Mutating a minibinder against a fimbrial-type adhesion domain

The binder covered a long stretch of the target's surface, where a groove ran between β-strands. Its own N-terminal strand lay in this groove and paired with the target's backbone on both sides, while the rest of the 70-residue chain formed two helices. The target was a fimbrial-type adhesion domain-containing protein from Gammaproteobacteria. All structures and binding outcomes described here came from computation, and none was measured.

Target sequence: MRKFNKLLIVFFAMLLNSWHVALAENTEIKAVITDDVGCEIRIPNSLQFTPMRTSDFQGAVTTHQIKPLKAQFICVDKTGNLTPKITLQGNTPYNESTIFLDGTPNSTGFMLRLSDGTPLSLSDFYDTSKAFKRGEQIALTPLTKENYHQTEETFLVGLVGPVDGEAIPGEFSASLTFNLIFQ

Starting binder sequence: QSSSKSSSRTVRFYARLSTDDEEDFLMALKEQLARLKAMLSSGEFDNQDSYYALQEAAEEVLEALERLLQ

Each round made one mutation in the parent, meaning the best design up to that point, and compared the result with it.

Round 1 changed S to I at position 18, in the loop just after the binder's strand. The serine made backbone hydrogen bonds with target M52 and T54. The mutation was a predicted gain, and this design became the parent. Isoleucine kept those bonds, added another from its backbone to T54 and rested against target P51, while binder E23 formed a salt bridge with target R53. A branched nonpolar side chain may have covered the proline ring and steadied the strand's exit.

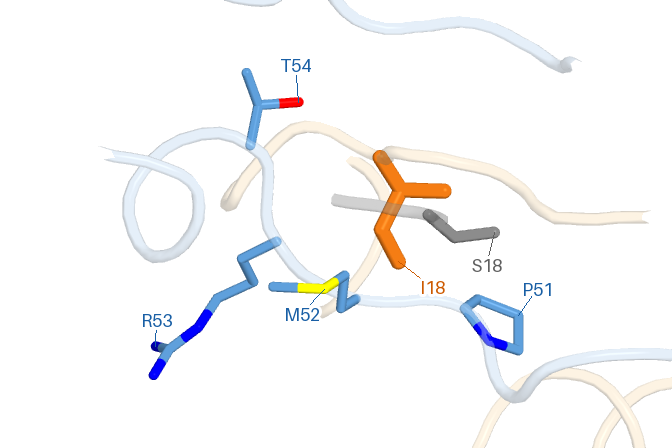
S to I at binder position 18 near target P51, M52 and T54, with the old binder laid onto the new pose, the old side chain gray, the new one orange and target residues blue. Each close-up shows one of several predicted models, with close polar atoms joined by dashes; the discussion ignores those that don't recur across predictions.

Round 2 changed Q to K at position 32, in the binder's first helix, where the glutamine had no lasting contact with the target. The variant performed about as well as the parent in silico and was set aside. Lysine found no steady partner either, so its charge apparently had little to act on.

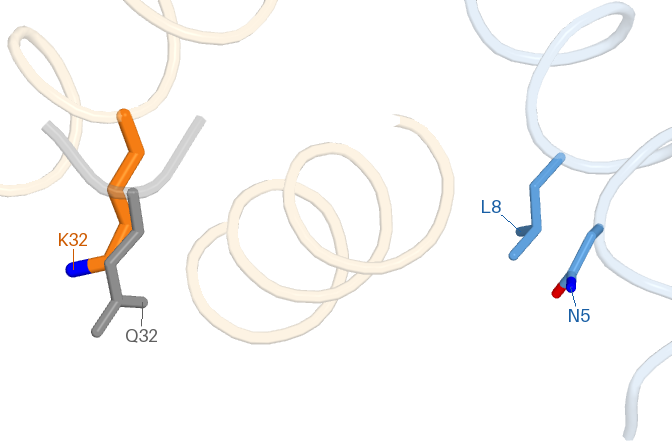
Q to K at binder position 32, with target N5 and L8.

Round 3 changed L to R at position 29 of the same helix, another residue without a regular target contact. The prediction was essentially unchanged, and the parent stayed. Arginine also remained unengaged, which probably explains why so different a side chain mattered so little.

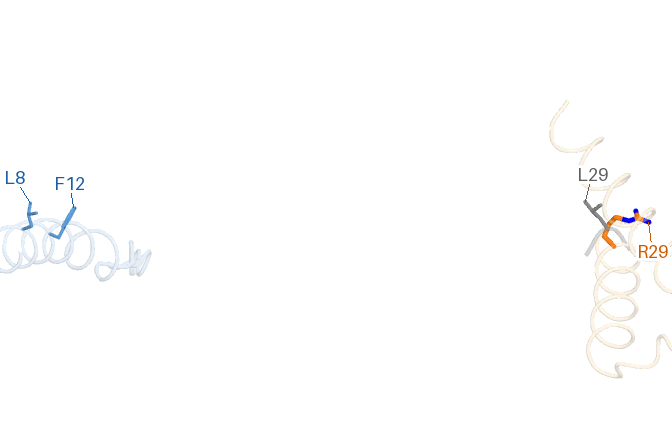
L to R at binder position 29, with target L8 and F12.

Round 4 changed L to K at position 17, at the end of the binder's strand. The leucine sat among target M52, T54, F57 and F172. This mutation was expected to hurt and was dropped. Lysine lost M52 but reached further, hydrogen bonding to target T108 and the backbone of I168. Those bonds probably could not repay the cost of placing a charge in a largely nonpolar pocket.

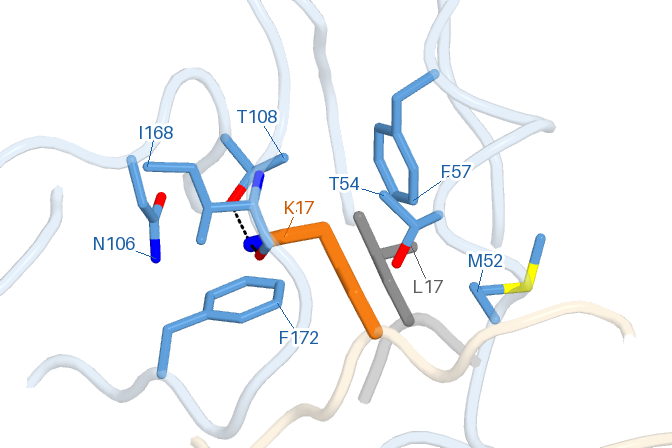
L to K at binder position 17, with target M52, F57, T108, I168 and F172.

Round 5 changed S to G at position 7, early in the binder's strand. The serine touched target I41 and paired through its backbone with L180. Neither gain nor loss was predicted, and the serine was retained. Glycine gave up I41 but preserved the pairing, and binder S4 gained a backbone bond to target F182. The main chain seemed to matter more here than the side chain.

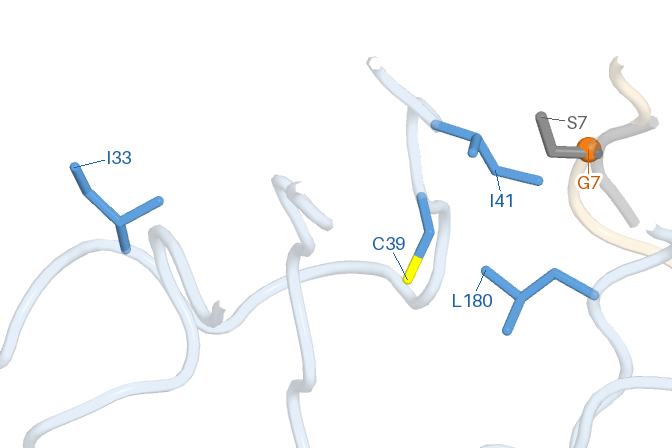
S to G at binder position 7, with target I41 and L180.

Round 6 changed T to K at position 10, a binder strand residue that hydrogen bonded to target T177. The variant matched the parent in silico without replacing it. Lysine lost that bond and lay against target S175 instead, suggesting that the bond was dispensable or that the new contact made up for it.

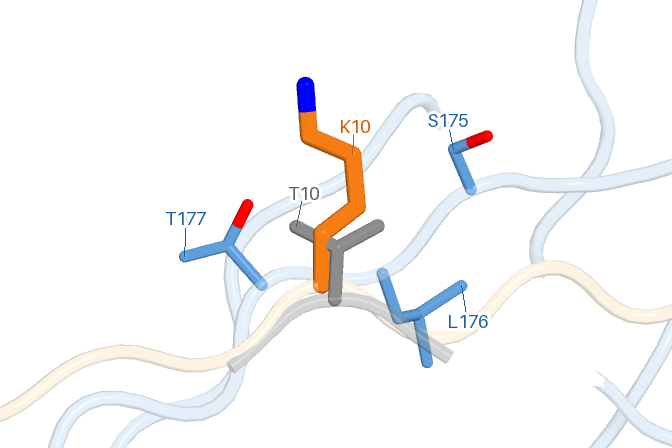
T to K at binder position 10, with target S175 and T177.

Round 7 changed K to S at position 5, where the binder's lysine only grazed target D35 and F182. The mutation was expected to make little difference and was not kept. Serine was just as loosely placed, brushing target V37, G38, C39 and F182. Binder D20 also lost its salt bridge with target R53, at no evident cost.

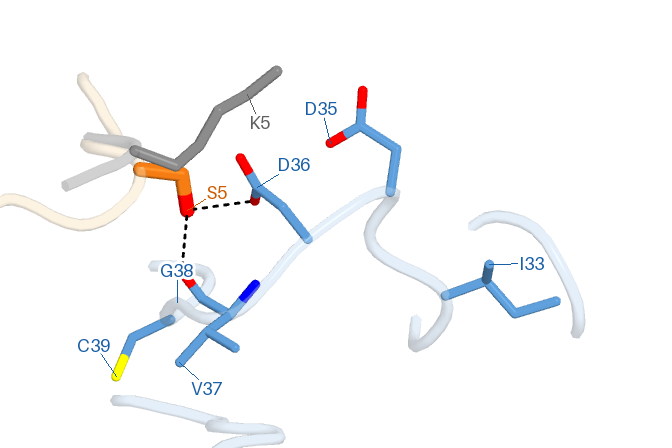
K to S at binder position 5, with target D35, V37, G38 and C39.

Round 8 changed R to F at position 12, midway along the binder's strand. The arginine hydrogen bonded to target S175, and its backbone paired with N45 and L47. The two designs came out about level in silico, so the parent remained. The pose shifted and phenylalanine leaned on target S46, but the backbone pairing survived, which may be why the swap was tolerated.

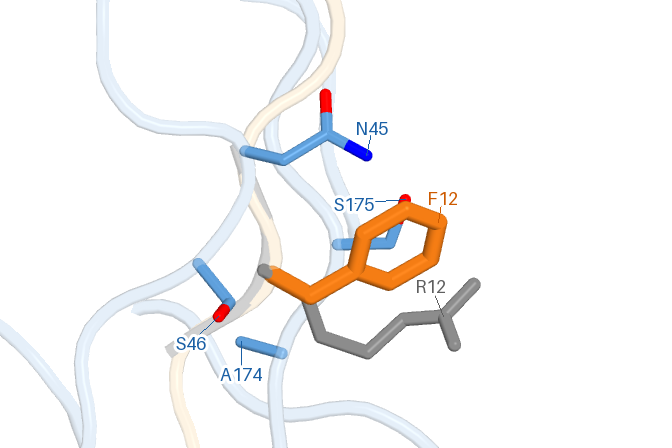
R to F at binder position 12, with target N45, S46 and S175.

Round 9 changed R to M at position 9 of the binder's strand. The arginine lay against target A31, I41 and I43, hydrogen bonded to the backbones of A31 and I41, and paired with F178. The predicted effect was neutral, and the mutation was left behind. Methionine lost the side-chain hydrogen bonds but touched target V32, I41 and I43 and kept the pairing. Arginine's hydrocarbon stem may have been as useful as its charged tip.

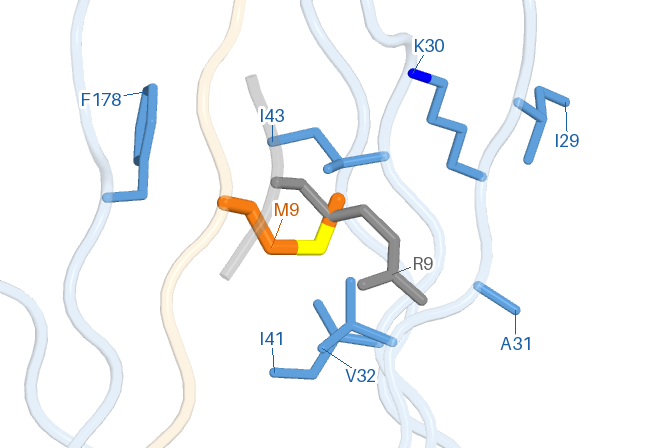
R to M at binder position 9, with target A31, V32, I41, I43 and F178.

Round 10 changed R to P at position 9, replacing the same arginine beside target A31, I41 and I43. This variant also ran about even in silico and was not adopted. Proline often disrupts strands because it lacks an amide hydrogen, yet it retained a backbone bond with target F178 and fitted against I41, I43 and F178. All three side chains offered nonpolar surface to the isoleucines, which perhaps sufficed.

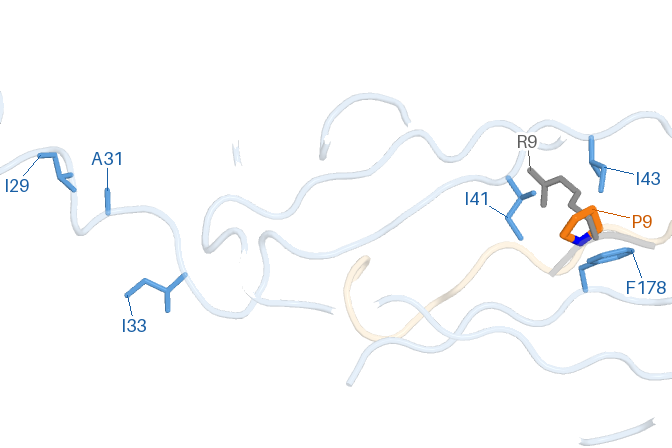
R to P at binder position 9, with target I41, I43 and F178.

Round 11 changed R to D at position 16 of the binder's strand. The arginine rested on target E171 and made a backbone bond with M52. The result was a large predicted gain, and the variant became the new parent. Aspartate kept both contacts, touched target P51 and hydrogen bonded to the backbone of E171. The pose shifted, and binder D20 traded its salt bridge with target R53 for hydrogen bonds to T54 and the backbone of S55. Charge pairing did not explain the gain, since the aspartate sat close to the like charge of E171. The shorter side chain may have let the strand and following loop settle better.

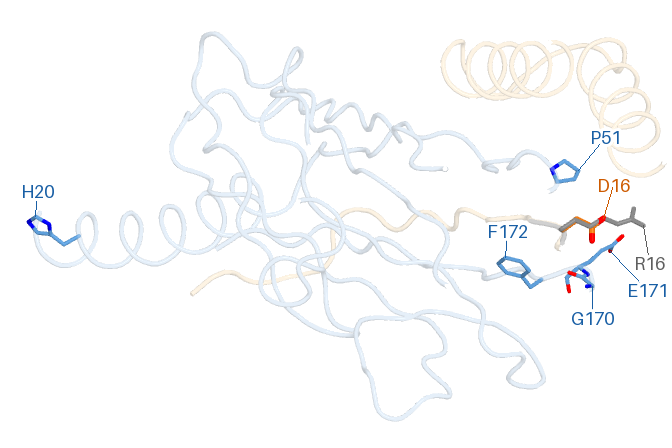
R to D at binder position 16, with target P51, G170, E171 and F172.

Round 12 changed A to Y at position 15, where the binder's alanine pointed into the groove toward target F110, L159 and F172. The variant underperformed by a wide margin in silico and was discarded. Tyrosine reached target F49, M52 and F57 as well and hydrogen bonded to N106 and T108. However, the pose moved, and binder D16 lost its hold on target E171. The ring was probably too large to enter without displacing the strand.

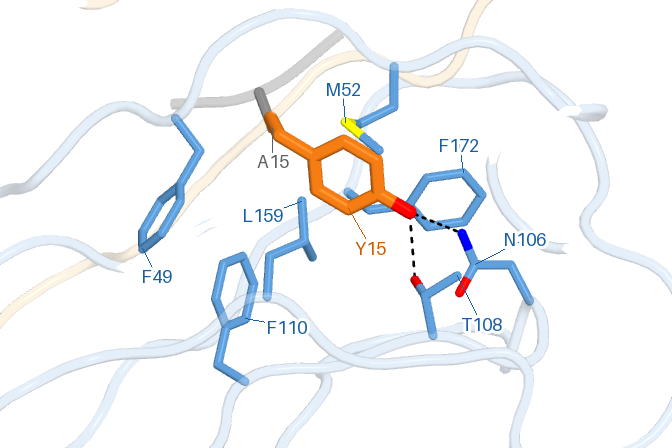
A to Y at binder position 15, with the old binder laid onto the new pose, near target F49, F110, L159 and F172.

Round 13 changed A to L at position 53, in the binder's second helix, where the alanine sat against target P44. A predicted loss followed, and the alanine stayed. Leucine touched both P44 and L47 of the target, but binder D46 lost its hydrogen bond to target N45. Although new bonds appeared elsewhere, the added bulk may have disturbed the seating of the helix.

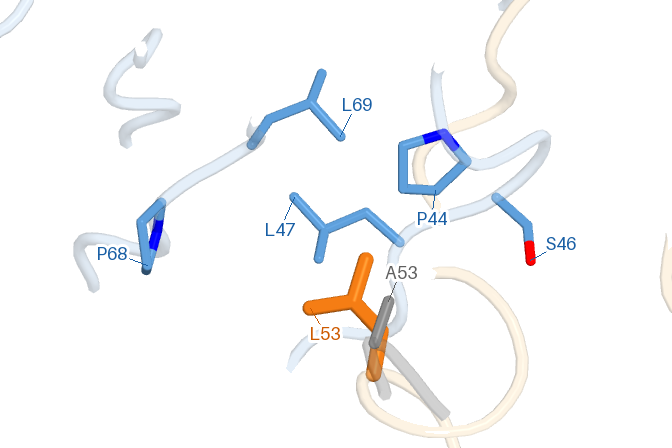
A to L at binder position 53, with target P44 and L47.

Round 14 changed A to I at position 57, one turn further along that helix, where the alanine touched target Q48. The mutation was expected to hurt severely and was rejected. Isoleucine held no steady contact with the target. Binder Y14 also lost target Q48, and binder Q32 lost the contact it had by then made with target P51. The branched side chain likely did not fit this close approach and unsettled its neighbours.

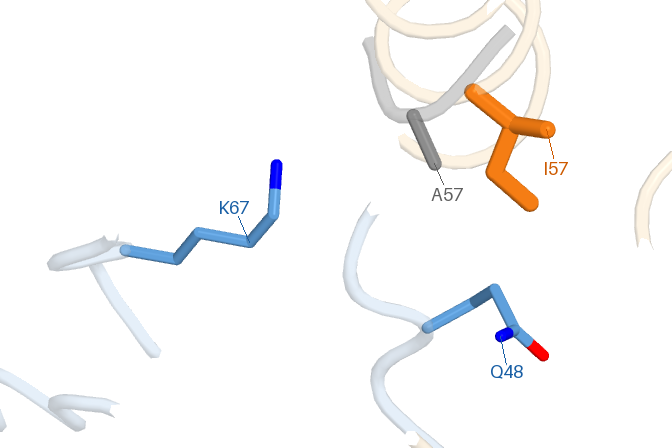
A to I at binder position 57, with target Q48 and K67.

Round 15 changed L to R at position 17. In the current parent, this leucine was surrounded by target M52, T54, F57, A167, P169 and F172. The predicted loss was large, and leucine was kept. The complex could not be modelled with confidence, so no new contacts could be assigned. Together with the earlier lysine, the result suggested that this pocket disfavored long, positively charged side chains.

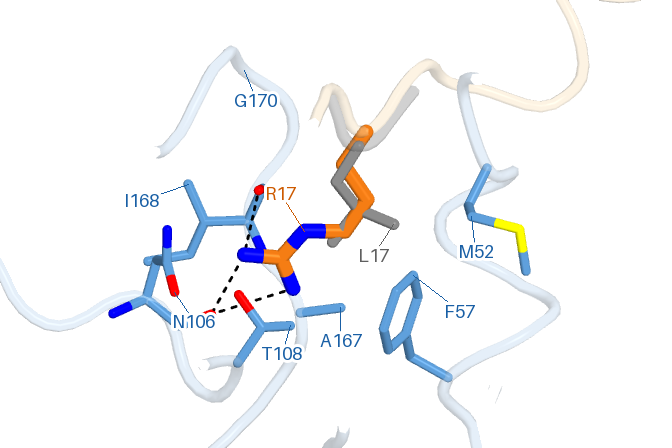
L to R at binder position 17, with target M52, F57, A167 and G170.

Round 16 changed F to V at position 13, in the middle of the binder's strand. The phenylalanine filled a pocket lined by target L47, L69, F110, L112, V157 and L176. The variant underperformed in silico and went no further. Valine kept the backbone pairing with target A174 but could not reach L69, L112 or V157. It probably left the deep part of the pocket empty.

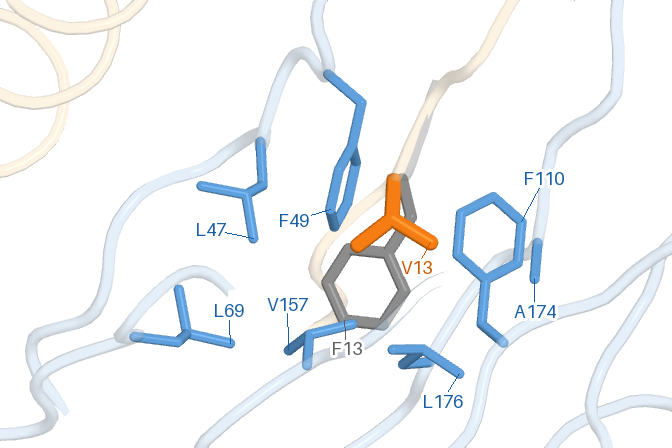
F to V at binder position 13, with target L47, L69, F110, V157 and L176.

Round 17 changed D to L at position 49, at the start of the binder's second helix. The aspartate formed a salt bridge with target R42 and touched P44. The variant outperformed the parent in silico and replaced it. Leucine lay across target R42, P44 and Q72, and binder R35 gained a hydrogen bond to target Q48. Surface salt bridges compete with water, so covering the proline and the nonpolar stems of R42 and Q72 may have been worth more.

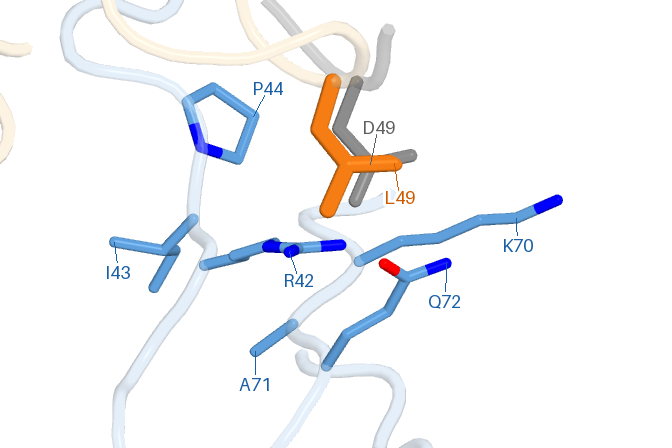
D to L at binder position 49, with target R42, P44 and Q72.

This design was the best overall. It carried S to I at position 18, R to D at position 16 and D to L at position 49. It had a confidently modelled interface and represented a large predicted gain over the start.

Final binder sequence: QSSSKSSSRTVRFYADLITDDEEDFLMALKEQLARLKAMLSSGEFDNQLSYYALQEAAEEVLEALERLLQ

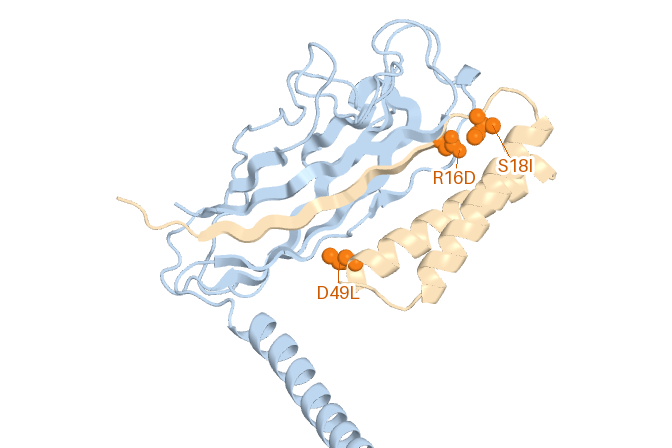
The whole final complex, with the target pale blue, the binder pale orange and the side chains that differ from the start as orange spheres.

For this target, the predictions favored a strand paired along the groove, with inward side chains matched to their pockets. That meant a large hydrophobe such as phenylalanine at binder position 13, a small alanine at 15 and a nonpolar leucine at 17. Binder V11 also lay in the groove, against target I43 and F178, but was never varied. Positions 5, 7, 9, 10 and 12 tolerated the substitutions tried, as did 29 and 32 before they came to touch target P51.

At the strand's end, the predictions preferred a short aspartate to arginine at binder position 16, despite nearby target E171, and isoleucine to serine at 18, although its contact with target P51 did not persist in the final model. On the second helix, they favored leucine at 49 and small residues at 53 and 57, facing target P44 and Q48. The changes to avoid, by these predictions, were positive charge at binder position 17, a small side chain at 13, and added bulk at 15, 53 or 57, even when it brought new contacts.